Biochemist: The target is a DUF2442 domain-containing protein from unclassified Bacteroidota: MKNIKIEGFWNIIPKIKKISFHIKGKIQVDFEDGRSIIIPLLYFPSIKKLNTKERKKWYLFGNGFSFEDSNEVFHIEQILGNFQKYKHETK

The starting nanobody, numbered sequentially along its chain, is: QVQLQESGGGSVQAGGSLRLSCVASGSTQIFLAMDWYRQAPGKQRELVAGIARNRKTDYGDFVKGRFTISRDNAKNTVYLQMDSLKPEDTAVYYCAARERTGDDQQYDYWGHGTQVTVSS

Modelled complex:
Amino acid sequence: MKNIKIEGFWNIIPKIKKISFHIKGKIQVDFEDGRSIIIPLLYFPSIKKLNTKERKKWYLFGNGFSFEDSNEVFHIEQILGNFQKYKHETK
Amino acid sequence: QVQLQESGGGSVQAGGSLRLSCVASGSTQIFLAMDWYRQAPGKQRELVAGIARNRKTDYGDFVKGRFTISRDNAKNTVYLQMDSLKPEDTAVYYCAARERTGDDQQYDYWGHGTQVTVSS
Repeated sequence: MKNIKIEGFWNIIPKIKKISFHIKGKIQVDFEDGRSIIIPLLYFPSIKKLNTKERKKWYLFGNGFSFEDSNEVFHIEQILGNFQKYKHETK
Repeated sequence: QVQLQESGGGSVQAGGSLRLSCVASGSTQIFLAMDWYRQAPGKQRELVAGIARNRKTDYGDFVKGRFTISRDNAKNTVYLQMDSLKPEDTAVYYCAARERTGDDQQYDYWGHGTQVTVSS
């Protein structure tokens, strides 16, 4: 019997390592597993309105992140979108 | 120097409750966040709950409303109320506090842990 293991990040739960804003109009999220995702700030107005100084004051808590000058909490499912659709990859 | 001291651990029967406390000493700083983690033998450490200094919260999926995190910023203290305890909640519970150390930088302080044992 032939067992073929499909390539991918199976059984790796994403954990946020750091946040950066080096690309204009975008946020980069780096994960502990070496992945990075870069997304436009269009759908994150509470981040988009932060100035450069405020954006550097991000912090992790729980399984998410926030900014010292924001009342919002951001989780990985907000970054990936349609989290329920992709849930099979989180184990 | 900052030190974190957990308390409130112990042994209870399933269905029981415990309240953990973690006091930060050696600083009057209000931390960015204070979190509870747990680790059972042979398992990876996992998030139980976290709370930001503006009291926004986050919980591990396994909590399912059974635990409640809170903080008293004036006392540099974080609490974890644990209700409806199950044997699988048996673990060492660690407190962590996050401090701003610079642009894009934060530092974690960790407590020594307190044992929680839940028997059937």

Structural biologist: All structures and binding effects here are a model's predictions, not measurements.

Biochemist: The binder's Arg53, in CDR2, forms a salt bridge with target Glu68. Is Arg53Lys harmful or helpful?

Structural biologist: Neither, by prediction. Lysine gives up the salt bridge and only grazes target Tyr59, while binder Asp35 and Asp58 gain packing. The bridge seems dispensable. The starting design remains the parent.

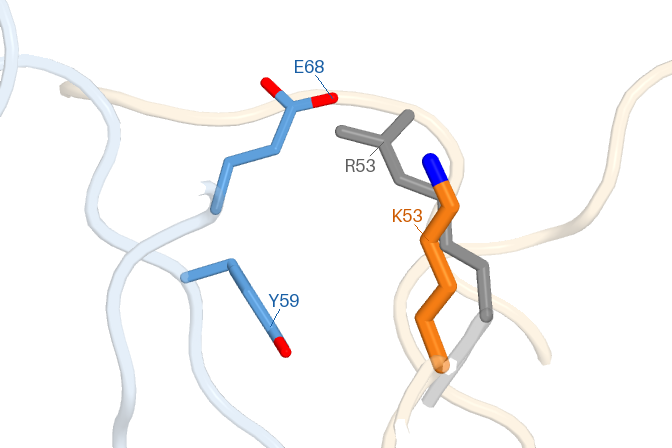
Arg53Lys beside target Tyr59 and Glu68, with the old side chain gray, the new one orange and target residues blue. These views use one predicted model apiece and draw its polar contacts as dashes; the text follows the consensus of the predictions, so the two can differ.

Biochemist: Ala52, also in CDR2, rests against target Tyr59 and Phe61. If I introduce Ala52Val, does binding go down?

Structural biologist: Yes, predicted binding drops. Valine touches the same rings, but binder Leu47 loses contact with target Asn63. The extra bulk probably disturbs a close fit.

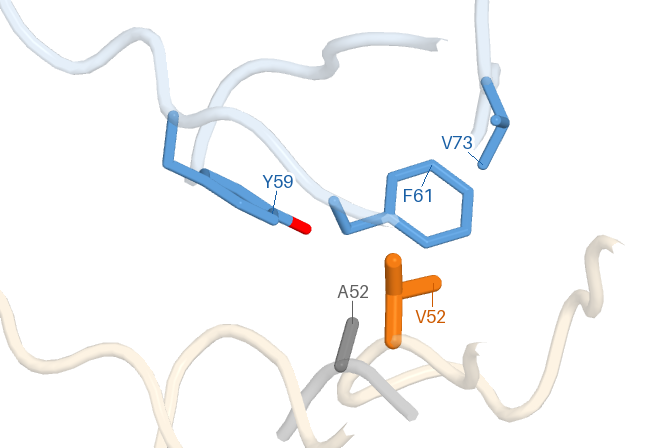
Ala52Val with target Tyr59, Phe61 and Val73.

Biochemist: In CDR1, Ala33 lies against target Phe61. How should the Ala33Ile variant rank against the parent?

Structural biologist: About level in predicted binding. Isoleucine reaches target Tyr59 too, but binder Ala52 loses that ring, and binder Asp35 loses its hydrogen bond to the target's Gly62 backbone. Gains and losses may cancel, and alanine stays.

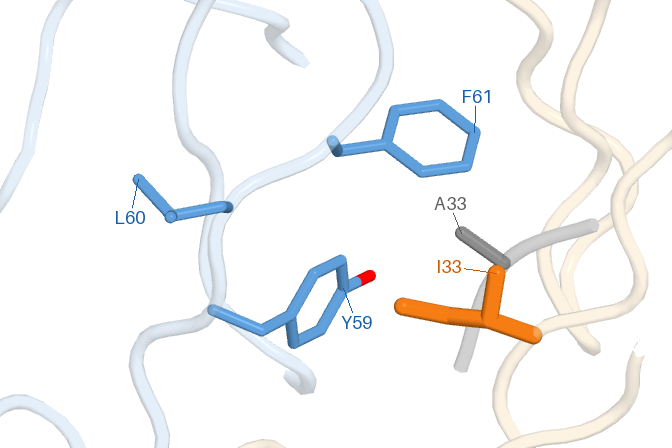
Ala33Ile with target Tyr59, Leu60 and Phe61.

Biochemist: Gly50 in CDR2 only brushes target Phe61 and Gly62. In the model, does Gly50Leu tighten or loosen the complex?

Structural biologist: Neither, to any clear degree. Leucine packs against both, but the binder's Asp35 and Leu47 lose their hold on target Gly62. It appears to trade one set of contacts for another, and the parent stands.

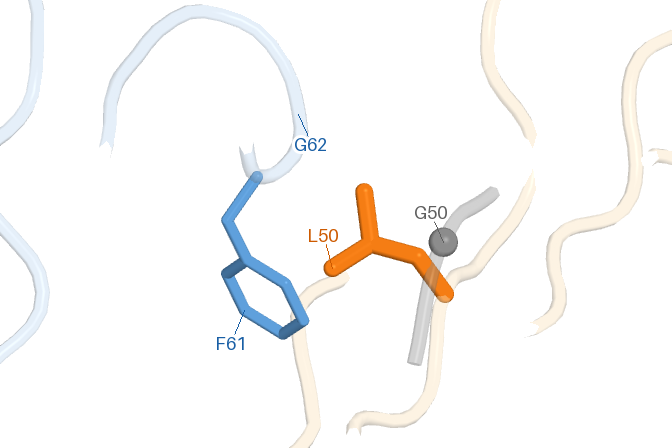
Gly50Leu with target Phe61 and Gly62.

Biochemist: Arg100 in CDR3 hydrogen-bonds to the backbone of target Lys57 and Trp58 and pairs with target Glu68. What is the impact of Arg100Pro?

Structural biologist: Predicted binding strength is essentially unaffected. Proline makes no lasting target contact, though binder Lys56 gains a hydrogen bond to target Tyr59. Perhaps arginine's polar contacts barely repay the cost of shedding water. The replacement is not kept.

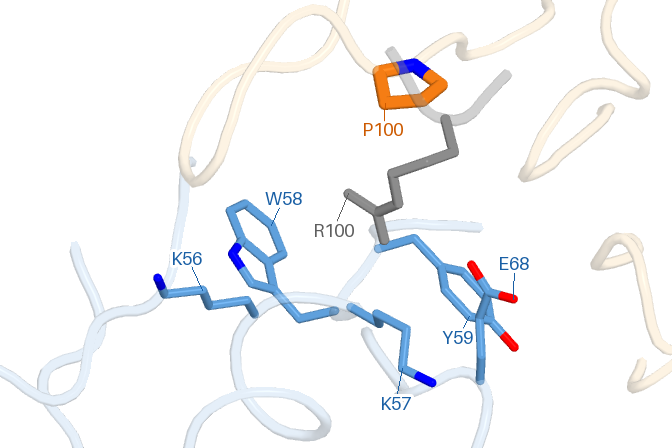
Arg100Pro with target Lys56, Lys57, Trp58, Tyr59 and Glu68.

Biochemist: Back at the binder's Ala52, against target Tyr59 and Phe61, is Ala52Leu harmful or helpful?

Structural biologist: Harmful, the prediction suggests. Leucine keeps both rings and reaches target Val73, but binder Asp35 loses its bond to target Gly62. As with valine, a larger side chain seems to unsettle contacts elsewhere.

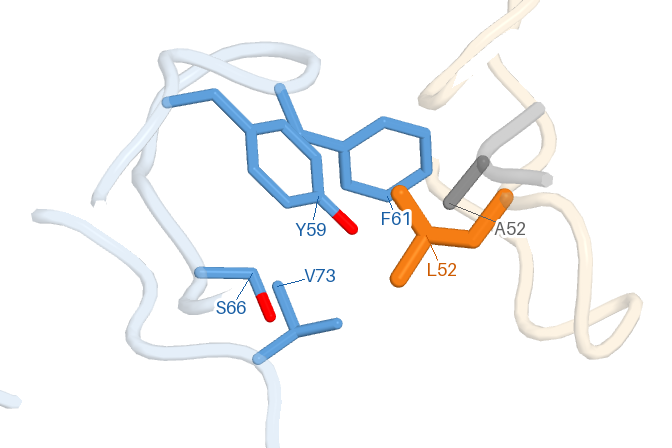
Ala52Leu with target Tyr59, Phe61, Ser66 and Val73.

Biochemist: Asp108 in CDR3 has no stable contact with the target. If I introduce Asp108Arg, does binding go down?

Structural biologist: No, it is predicted to go up, and this variant becomes the parent. Arginine makes no stable contact either, though binder Thr57 gains a hydrogen bond to target Glu89. The charge reversal might alter the loop's shape or longer-range electrostatics, but the contacts don't settle why it helps.

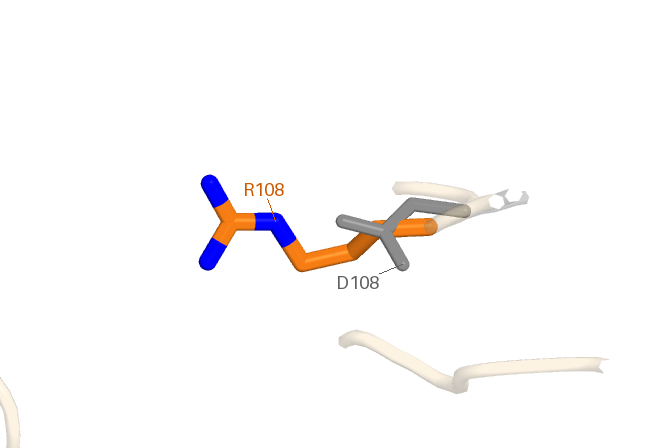
Asp108Arg, with no target residue close enough to be drawn.

Biochemist: Take that Thr57 in CDR2, now bonded to target Glu89. Where should the Thr57Ala variant rank?

Structural biologist: Above the parent in predicted binding, so it is carried forward alongside Arg108. Alanine loses the bond and only skims target Phe61. However, the binder's Arg53 backbone now hydrogen-bonds to target Tyr59, its Asn54 bonds to the target's Glu72 backbone, and its Ala33 packs against Tyr59. A smaller residue plausibly lets CDR2 settle more closely.

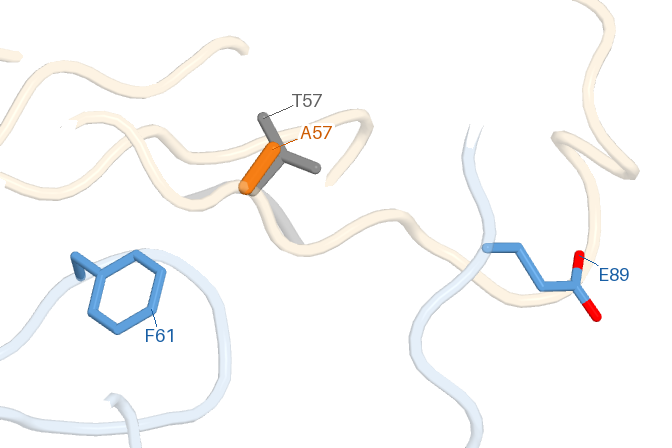
Thr57Ala with target Phe61 and Glu89.

Biochemist: With the binder's Ala57 just skimming target Phe61, does Ala57Val tighten or loosen the modelled complex?

Structural biologist: It loosens it. Valine gets no firmer grip on Phe61, and the bonds from binder Arg53 to target Tyr59 and from binder Asn54 to target Ser70 and Glu72 disappear. Valine is shaped much like threonine, which suggests that size matters here.

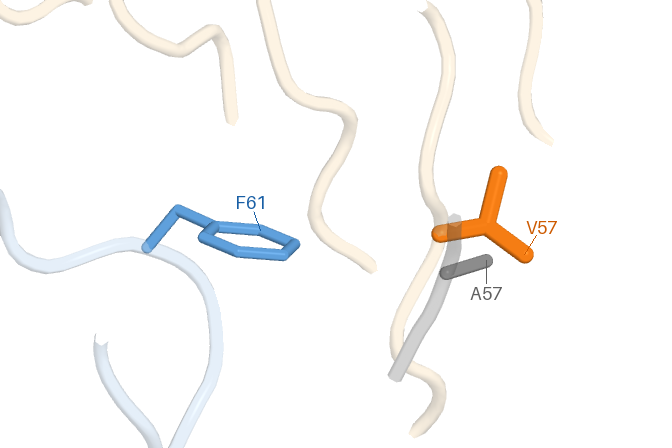
Ala57Val with target Phe61.

Biochemist: Gln106 in CDR3 hydrogen-bonds to the backbone of target Trp58 and Leu60 and packs against Trp58 and Tyr59. What does Gln106Ile do to binding?

Structural biologist: Predicted binding strength falls sharply. Isoleucine retains only the Tyr59 contact, and binder Asp104 lets go of target Lys56. A hydrocarbon side chain cannot pair with a strand's backbone as an amide can, which likely explains the loss.

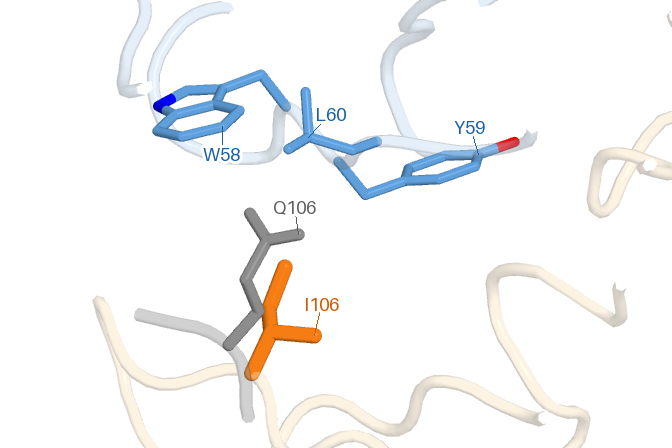
Gln106Ile with target Trp58, Tyr59 and Leu60.

Biochemist: Returning to the binder's Ala57 and its faint contact with target Phe61, is Ala57His harmful or helpful?

Structural biologist: Harmful, going by the model. Histidine also only grazes Phe61. Binder Arg53 loses its bond to target Tyr59, while binder Asn54 and Lys56 lose their bond and salt bridge to target Glu72. Again, bulk here seems to unseat CDR2.

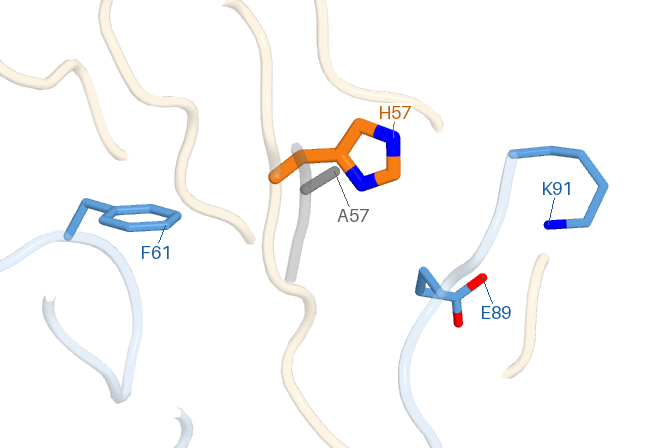
Ala57His with target Phe61, Glu89 and Lys91.

Biochemist: Binder Ala52 still sits against target Tyr59 and Phe61. If I introduce Ala52Leu into the current parent, does binding go down?

Structural biologist: Yes, the predicted drop is large. Leucine touches both rings, but binder Asp35, Leu47 and Arg53 lose their links to target Gly62, Asn63 and Tyr59, respectively. A more closely seated CDR2 may have even less room to spare.

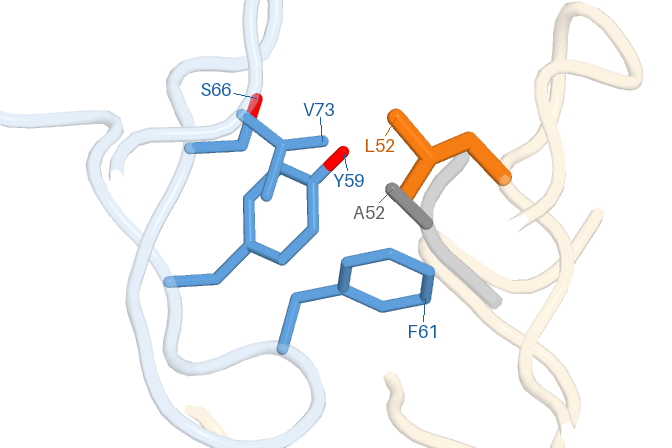
Ala52Leu in the current parent, with target Tyr59, Phe61, Ser66 and Val73.

Biochemist: Asp104 in CDR3 leans on target Lys56. How should the Asp104Gly variant rank?

Structural biologist: Level with the parent in the predictions, so the parent stays. Glycine makes a backbone-to-backbone hydrogen bond with that lysine, and binder Asp103 takes over the packing. Binder Gln106 stops packing against target Trp58, but overall the loop seems able to compensate.

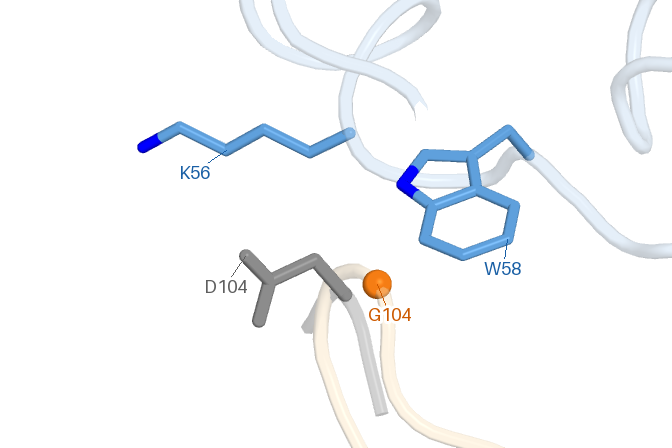
Asp104Gly with target Lys56 and Trp58.

Biochemist: The binder's Ala33 now contacts both target Tyr59 and Phe61. In the model, does Ala33Met tighten or loosen the complex?

Structural biologist: It loosens it greatly. Methionine keeps both rings and binder Lys56 gains contacts, but binder Asp35, Leu47 and Arg53 lose the same links as with Ala52Leu just now. Isoleucine was tolerated in the starting design, so bulk alone is not the explanation. Methionine's length or the changed parent may be responsible.

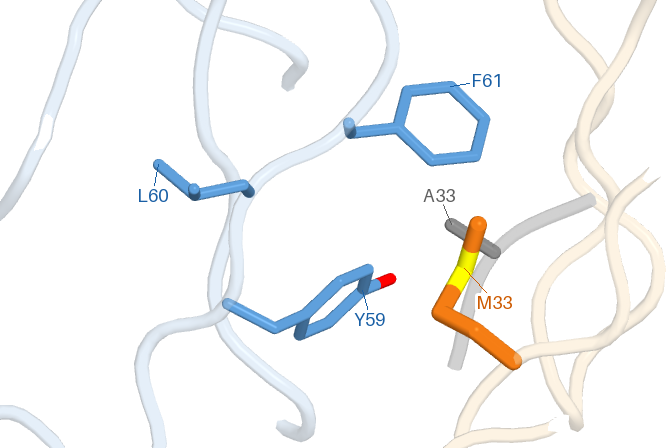
Ala33Met with target Tyr59, Leu60 and Phe61.

Biochemist: Its CDR1 neighbour Leu32 packs against target Tyr59 and Glu68. What is the impact of Leu32Met?

Structural biologist: Computed binding strength decreases steeply. Methionine holds Tyr59 but not Glu68, and the hydrogen bonds from binder Arg53 and Asn54 to target Tyr59, Ser70 and Glu72 vanish. Leucine's branched shape may brace this region better than a flexible chain.

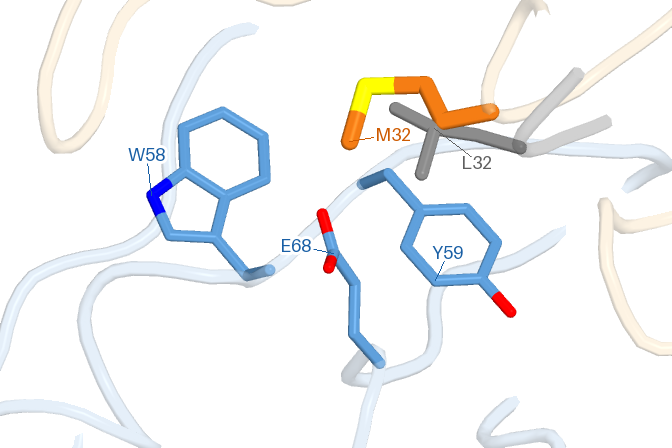
Leu32Met with target Trp58, Tyr59 and Glu68.

Biochemist: Consider the binder's Gln106 again, bonded to the backbone of target Trp58 and Leu60. Is Gln106Tyr harmful or helpful?

Structural biologist: Very harmful, as predicted by the model. Tyrosine packs against target Trp58, Tyr59 and Leu60 but makes neither backbone bond, and binder Arg53 and Asn54 lose their hydrogen bonds too. Together with isoleucine, this suggests that packing cannot substitute for the amide.

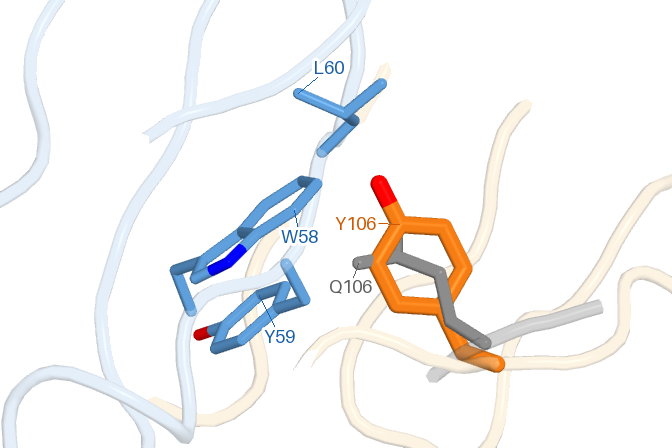
Gln106Tyr with target Trp58, Tyr59 and Leu60.

Biochemist: Which design comes out best overall?

Structural biologist: The one carrying Asp108Arg and Thr57Ala, with far better predicted binding than the start and a confidently modelled interface: QVQLQESGGGSVQAGGSLRLSCVASGSTQIFLAMDWYRQAPGKQRELVAGIARNRKADYGDFVKGRFTISRDNAKNTVYLQMDSLKPEDTAVYYCAARERTGDDQQYRYWGHGTQVTVSS

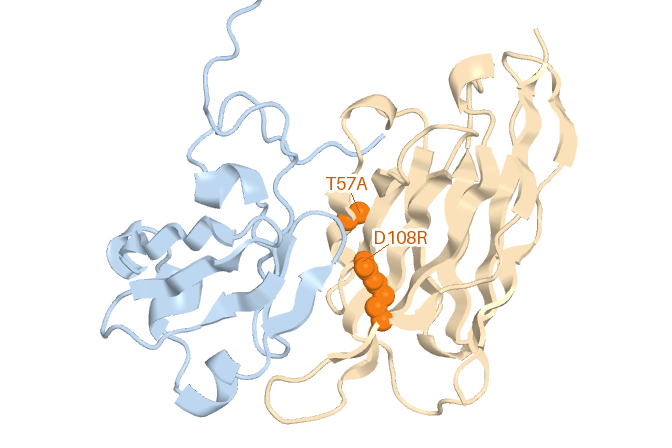
The whole final complex, with the target pale blue, the binder pale orange and the side chains that differ from the start as orange spheres.

Biochemist: What does this target want from a binder?

Structural biologist: The predictions favor a close fit along the target's strand from Trp58 to Phe61. Its Tyr59 is met by binder Leu32, and both Tyr59 and Phe61 by small alanines at binder positions 33 and 52. Its backbone calls for polar partners, notably the amide of binder Gln106. Binder Arg98, Asp35 and Asp58 also bond to the target's backbone, though they are never varied.

In the binder, alanine at 57 is favored, apparently letting Arg53, Asn54 and Lys56 engage target Tyr59 and the loop from Ser70 to Val73. Arginine is favored over aspartate at 108 despite making no stable contact. Positions 50, 53, 100 and 104 tolerate the replacements tried, without gain.

The predictions argue against larger residues at binder positions 52 and 57, methionine at 32 or 33, and exchanging Gln106's backbone bonds for hydrophobic packing.